The starting design is an antibody Fv, with a heavy chain (HC) and a light chain (LC), modelled against a largely helical face of large ribosomal subunit protein uL29 from the TACK group.

Target sequence: MPLVRLSELREMDRKSLEDKLLELKRELFRVRVQKAVSGQLDNPSVEKELRKSIARVLTVMRERGYIKPRRRL

Starting design: VH: EVKLVESGGGLVAPGGSLKLSCAASGFSFKDSAMSWVRQTPEKRLEWVAYIFGGSFLIYYPDTVKGRFTISRDNAKNTLYLQMSSLKSEDTAIYYCIRYQSSESYWGQGTTLTVSS VL: DVLMTQTPLSLPVSLGDQASISCRSSQTLIFDPDITQFEWYLQKPGQSPKLLIYRRSDRASGVPDRFSGSGSGTDFTLKISRVEAEDLGVYYCFQDFFTQFTFGGGTKLEIK

Predicted complex (target, then binder):
């Protein structure tokens, strides 16, 4: 089950999306620090789900023009 | 409006147990990170528990690890703190907090006294 | 563990004065607007703490522009340009570095 769903995010206003993005990035940072310190996580799927959740928020924010589109190289 | 109402505080003997509750309204509870912070009689603020994403991520400081358990019931919009093996140094006002980067709301607190 | 040391413990002022409150961390705090938070709270008498400043320098909603936060590394400052009666109370700094959440010991802003 995803931590956040696109349908839920699409109901959020700009401030709520920005706050959610900050929250998820902060949690991902904490997880990565814990992994670096201890060498492993209690739940190995946590980092992956956080990365997916951040990507979902960014997708919605890009669709709405709150952030720049990703550039193709 | 954001509203957080703590309850369940009281007088407990050392070694005892107590469960605090926090009723939440006015925001998307299931989407919010939540925390418990206590204020000692000396007015120090001490973080005691943090929960993110249901029970996806949970953190405790070493001072309470193994004795306190944070949990949430998203269907009831309620945050809990189960406390056991209570010590006199756990005496404090316990605040329920909706923790967020740009917004941080604190309840009015519920008082725990651990005394023999 | 990260210790947060606030100075002064008590700051007596006259209304209209500038006030400055310092908070020093025992470790360098990494400041990225997306990751690390440094916050200031005000607890007025009989109330729970209320957020004033987040991300070191951003004012929370409804906070007057006479409040400003600054600093980096280990040294952080809250300034109040002209103290009003509603500003009296205890100020706490707060950091959210990694999984350690710590508050400063508090600074009481009070009338001379």

Residues are numbered sequentially along each chain, and those without HC or LC belong to the target. HC Phe52, HC Phe56 and HC Leu57 cover a patch that includes Leu3, Leu24, Val46 and Leu50, while HC Tyr50 hydrogen-bonds to Glu27. LC Asp34 pairs with Lys25, LC Asp96 pairs with Arg26 and Arg30, and LC Ile35 rests against Phe29.

All structures and binding outcomes here are computer predictions, not measurements. Each variant is compared with the parent sequence, the best design up to that point.

Q: What happens on changing HC Tyr50 to Leu and HC Ser102 to Asp?

A: The pair is predicted to impair binding severely. In the parent sequence, the tyrosine hydrogen-bonds to Glu27 and the serine to Asp19. The variant cannot be placed reliably, so its contacts are unknown. Losing the tyrosine hydroxyl and bringing an acid near Asp19 are both plausible costs.

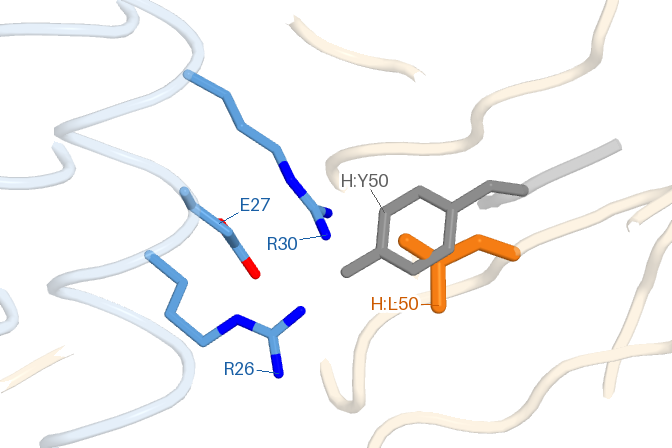
HC Tyr50 to Leu near Arg26, Glu27 and Arg30, with the old side chain gray, the new one orange and target residues blue. Here and below, any dashes link polar atoms that lie close in one sampled model; the text counts only contacts that most of the models share.

Q: How does the design fare with HC Tyr59 to Glu and LC Ile35 to Arg?

A: It underperforms badly in silico. The original residues lie against Arg30 and Phe29, respectively, and no trustworthy pose emerges for the variant. Charged side chains may be poor substitutes for that aromatic and aliphatic packing.

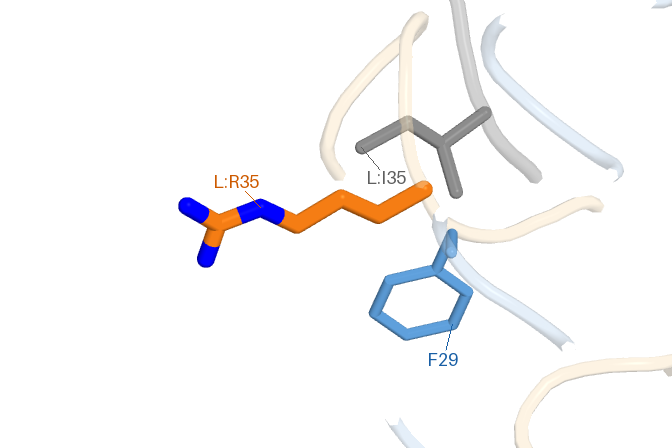
LC Ile35 to Arg, shown with target Phe29.

Q: What about HC Ser101 to Val with LC Asp34 to Glu?

A: The modelled interface improves, and both edits enter the parent sequence. Valine keeps the serine's contact with Leu22 and may offer it a better nonpolar partner. Glutamate preserves the salt bridge to Lys25, though without the aspartate's packing against Leu22 and Lys25. Either edit could account for the gain.

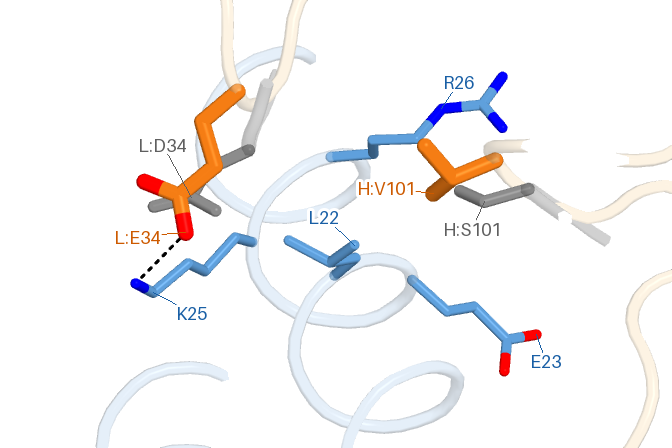
LC Asp34 to Glu and HC Ser101 to Val, with target Leu22, Glu23, Lys25 and Arg26.

Q: What follows from HC Leu57 to Lys and HC Val101 to Ile?

A: Together they are expected to hurt binding. The leucine touches Glu27 and Val46, whereas lysine lies along Val31 and Val46, hydrogen-bonds to Gln34 and forms a salt bridge with Asp42. Isoleucine keeps Leu22 and adds Arg26. These added contacts do not explain the decline, though stripping water from a lysine can be costly.

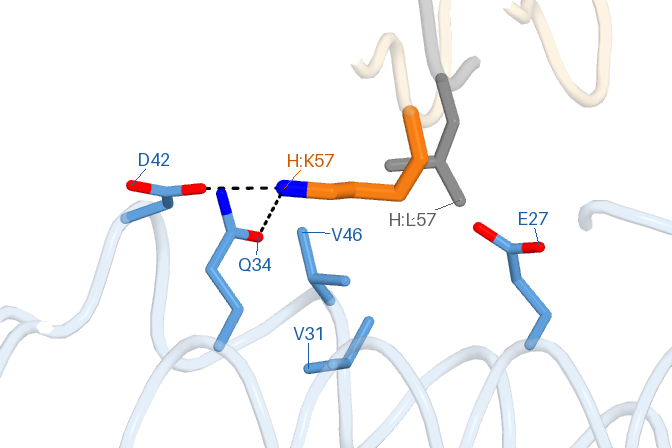
HC Leu57 to Lys among target Glu27, Val31, Gln34, Asp42 and Val46.

Q: How do HC Phe56 to Ser and LC Ile35 to Leu affect the design?

A: The combination is computed to be unfavorable. The phenylalanine covers Leu3, Val46, Glu49 and Leu50, a region that serine only grazes. Leucine retains the isoleucine's contacts with Lys25 and Phe29 but not Arg26. Lost hydrophobic cover seems the likelier cause, although the edits are not separated.

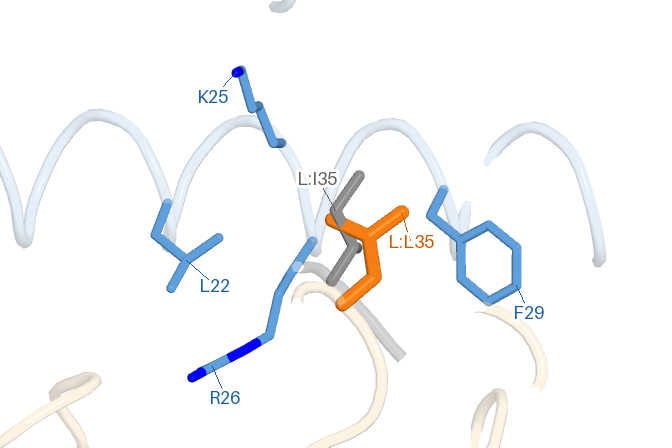
LC Ile35 to Leu beside target Leu22, Lys25, Arg26 and Phe29.

Q: What is the effect of HC Ala33 to His with LC Thr99 to Arg?

A: The modelled interface deteriorates sharply. In the parent sequence, the alanine just brushes Glu23 and the threonine Gln34. The variant has no dependable pose, so crowding by the larger side chains, or repulsion from nearby Arg30, remains conjecture.

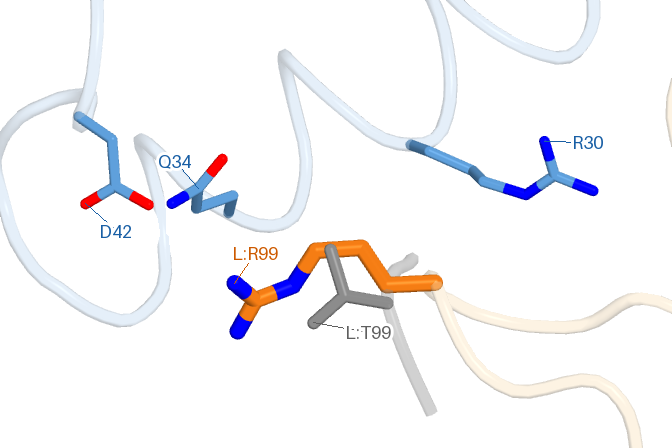
LC Thr99 to Arg, with target Arg30, Gln34 and Asp42.

Q: And HC Asp31 to Ser with LC Phe97 to Tyr?

A: Predicted binding is essentially unchanged, and the parent sequence stays. The backbone hydrogen bond between HC position 31 and Lys20 survives, which may explain the tolerance there. Tyrosine gives up the phenylalanine's faint contacts with Phe29 and Val33, while neighboring LC Phe98 picks up Phe29.

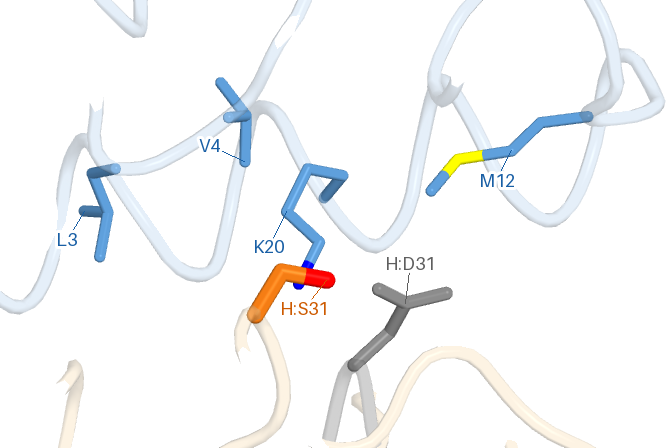
HC Asp31 to Ser near target Leu3, Val4, Met12 and Lys20.

Q: What comes of HC Glu103 to Leu and LC Glu34 to Leu?

A: This variant underperforms in silico. The HC glutamate's salt bridge to Lys15 disappears, and its replacement finds no stable partner. The LC leucine trades the Lys25 salt bridge for packing against Leu22 and Lys25. HC Asp31 gains a bridge to Lys20, apparently too little to offset the lost charge pairs.

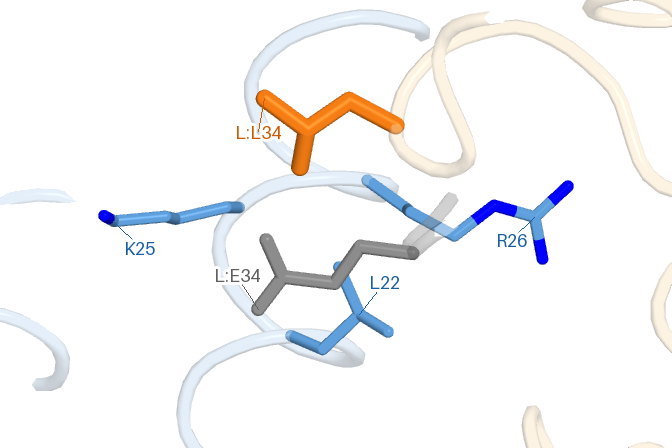
LC Glu34 to Leu with target Leu22, Lys25 and Arg26, the old binder overlaid on the new pose.

Q: How does the interface respond to HC Asp31 to Asn and HC Gly53 to Tyr?

A: These edits are predicted to improve binding, and both are carried forward. Asparagine keeps the backbone hydrogen bond to Lys20. Where glycine hardly reaches Leu3, tyrosine settles against Leu3, Val4, Lys20 and Glu23 and hydrogen-bonds to Lys20 and Glu23. A ring with a polar tip plausibly suits this mixed surface, though its share of the gain is not isolated.

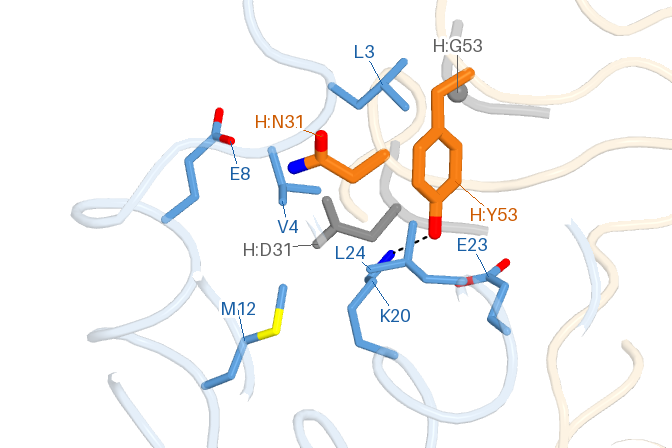
HC Gly53 to Tyr and HC Asp31 to Asn, with target Leu3, Val4, Glu8, Lys20 and Glu23.

Q: What do HC Phe52 to Ser and HC Tyr53 to Pro do?

A: They are computed to be highly unfavorable. The phenylalanine lies against Glu23, Leu24, Glu27 and Leu50, but serine only skims Glu27. Proline reduces the tyrosine's network to a glancing contact with Lys20. HC Tyr59 also loses its hydrogen bond to Glu27, and HC Val101 leaves Asp19. Removing the adjacent rings probably hollows out the interface.

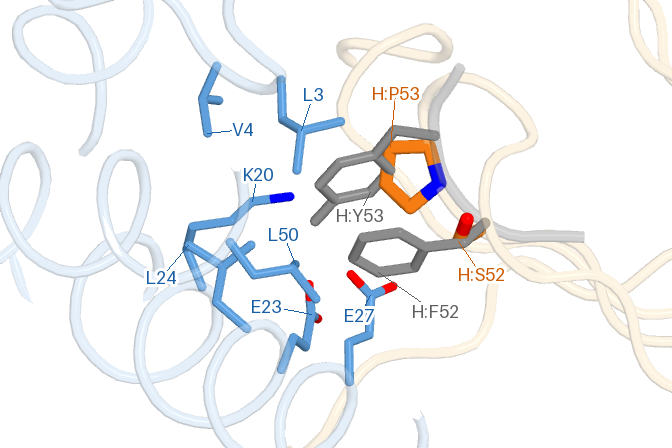
HC Tyr53 to Pro and HC Phe52 to Ser, with target Leu3, Lys20, Glu23, Leu24, Glu27 and Leu50.

Q: What if the edits are HC Phe52 to Asn and LC Glu34 to Trp?

A: They are expected to hurt binding greatly. Asparagine hydrogen-bonds to Glu27 but abandons Glu23, Leu24 and Leu50, and HC Tyr53 loses its hydrogen bonds to Lys20 and Glu23. Tryptophan leans on Lys25 and Arg26 but cannot form the glutamate's salt bridge to Lys25. Both sites may contribute.

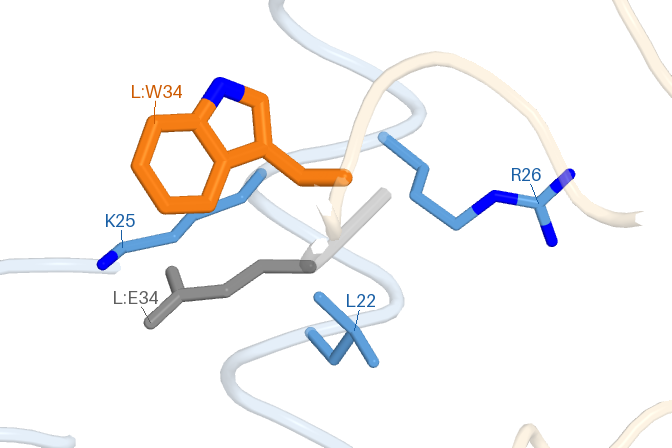
LC Glu34 to Trp beside target Leu22, Lys25 and Arg26.

Q: How about HC Phe52 to Trp with LC Phe101 to Met?

A: The variant underperforms by a wide margin in silico. Tryptophan keeps Leu24, Glu27 and Leu50, reaches Leu3 and hydrogen-bonds to Glu23, while methionine nearly loses the phenylalanine's contact with Arg30. HC Ser102 gains a hydrogen bond to Lys15 as HC Tyr59 loses its own to Glu27. The cost could lie in uncovering Arg30 or in accommodating the larger ring.

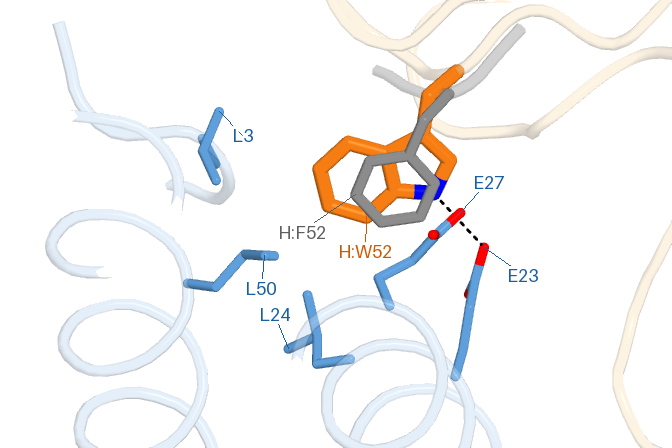
HC Phe52 to Trp among target Leu3, Glu23, Leu24, Glu27 and Leu50.

Q: What results from LC Ile35 to Asp and LC Gln37 to Asp?

A: The edits are predicted to impair binding heavily. In the parent sequence, the isoleucine meets Phe29 and the glutamine lightly touches Arg26. The variant's placement is uncertain. Despite the basic target residues nearby, aspartate may be a poor neighbor for Phe29, and added acids could disturb an already acidic loop.

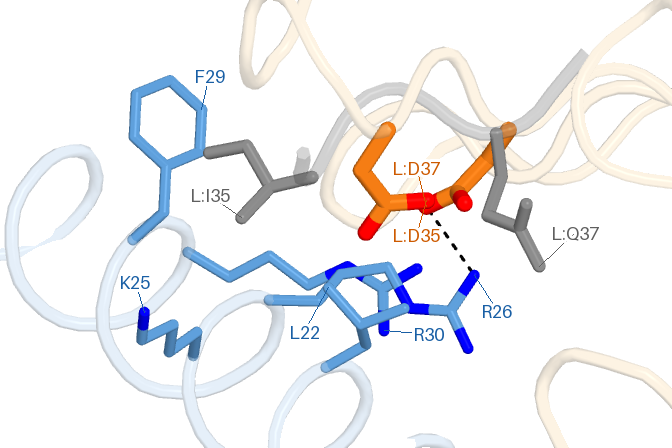
LC Ile35 to Asp and LC Gln37 to Asp, with target Lys25, Arg26, Phe29 and Arg30.

Q: Where do HC Tyr53 to Leu and HC Tyr59 to Thr lead?

A: The modelled interface deteriorates. Leucine retains only Leu3 from the tyrosine's partners, and threonine loses both the Glu27 hydrogen bond and the Arg30 packing. HC Leu57 also leaves Val46, and HC Lys30 comes near the similarly charged Arg5. The tyrosines' reach and hydroxyl groups probably matter, in unknown proportions.

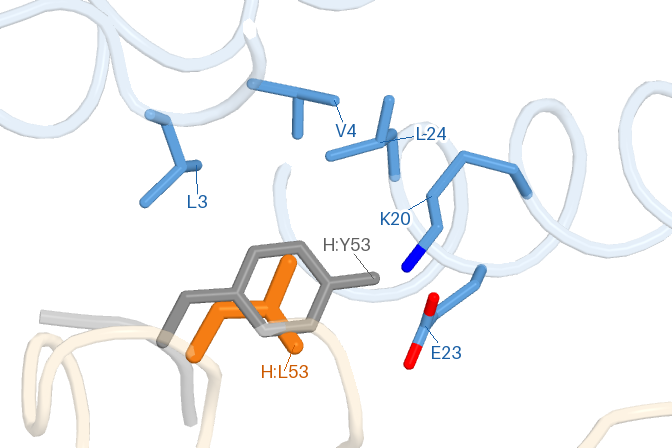
HC Tyr53 to Leu near target Leu3, Val4, Lys20, Glu23 and Leu24.

Q: What changes with HC Phe52 to His and LC Phe31 to Leu?

A: This pair is expected to hurt binding. Histidine holds on to Glu27 alone, suggesting that a smaller, more polar ring serves Leu24 and Leu50 poorly. HC Tyr59 loses its Glu27 hydrogen bond, and HC Lys30 again approaches Arg5. Neither residue at LC position 31 makes lasting target contact, though an indirect effect is possible.

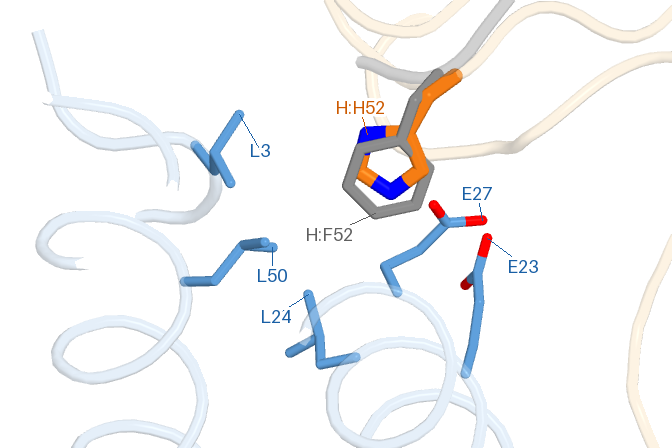
HC Phe52 to His, with target Leu3, Glu23, Leu24, Glu27 and Leu50.

Q: How does LC Thr99 to Ser combine with LC Phe101 to Asp?

A: The result is computed to be unfavorable. Both original residues press against Arg30. Serine scarcely reaches it, while aspartate forms a salt bridge with it. Elsewhere, HC Tyr53, HC Phe56 and HC Val101 lose packing against Lys20, Leu3 and Asp19, respectively, and HC Lys30 nears Arg5. The new charge pair apparently cannot repay these losses.

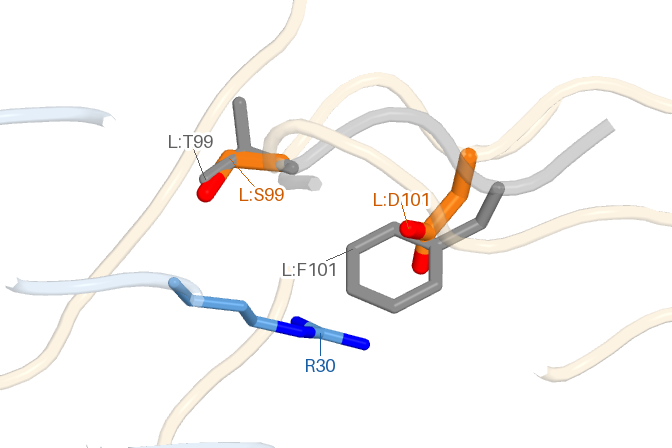
LC Phe101 to Asp and LC Thr99 to Ser around target Arg30.

Q: What happens with LC Ile35 to Leu and LC Asp96 to Glu?

A: The variant outperforms the parent sequence in silico, and both edits are kept. Leucine stays against Phe29. Glutamate bridges to Arg30 alone, where aspartate also pairs with Arg26, but LC Pro33 gains a backbone hydrogen bond to Arg26. HC Asn31 gains a hydrogen bond to Glu8 and HC Tyr53 reaches Leu24, while HC Phe56 leaves Leu3 and Val46. The benefit may come from this wider resettling, since the edited residues' own contacts do not explain it.

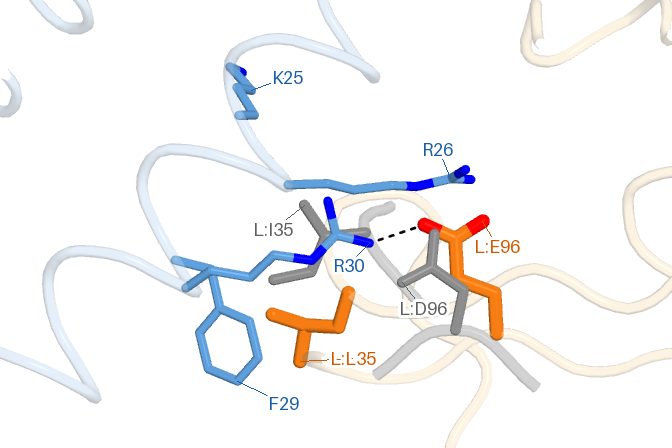
LC Asp96 to Glu and LC Ile35 to Leu, with target Lys25, Arg26, Phe29 and Arg30.

Q: Which design is best overall?

A: That last variant, which is predicted to bind far better than the start. It carries HC Asp31 to Asn, HC Gly53 to Tyr, HC Ser101 to Val, LC Asp34 to Glu, LC Ile35 to Leu and LC Asp96 to Glu, and its interface is modelled with confidence.

Final design: VH: EVKLVESGGGLVAPGGSLKLSCAASGFSFKNSAMSWVRQTPEKRLEWVAYIFYGSFLIYYPDTVKGRFTISRDNAKNTLYLQMSSLKSEDTAIYYCIRYQVSESYWGQGTTLTVSS VL: DVLMTQTPLSLPVSLGDQASISCRSSQTLIFDPELTQFEWYLQKPGQSPKLLIYRRSDRASGVPDRFSGSGSGTDFTLKISRVEAEDLGVYYCFQEFFTQFTFGGGTKLEIK

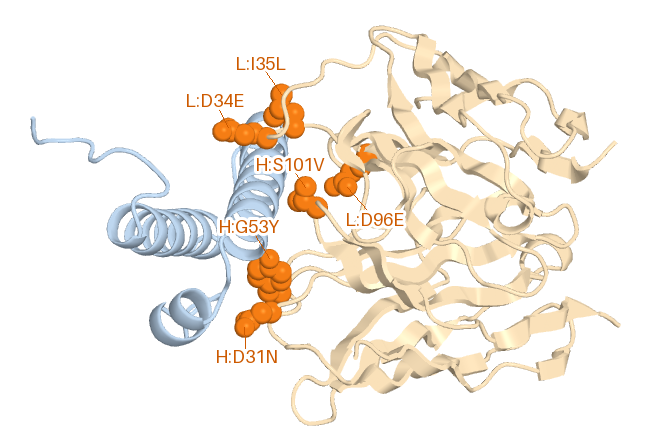
The whole final complex, with the target pale blue, the binder pale orange and side chains that differ from the start as orange spheres.

Q: What does this target want from a binder?

A: The predictions favor an aromatic HC core: HC Phe52 against Leu24, Glu27 and Leu50, and HC Tyr53 covering Leu3 and Val4 while hydrogen-bonding to Lys20 and Glu23. HC Tyr50 and HC Tyr59 engage Glu27 and Arg30.

They also favor acids at LC positions 34 and 96, facing Lys25 and Arg30, with nonpolar packing alongside: HC Val101 on Leu22, an aliphatic residue at LC position 35 on Phe29, and LC Phe98 across Phe29, Arg30 and Val33.

Because the edits come in pairs, each positional preference is an inference. The predictions argue against replacing HC Phe52, shrinking the interface aromatics, putting charge at LC position 35 or removing the acid opposite Lys25. A new salt bridge alone is no assurance of better predicted binding, particularly when packing is given up to make it.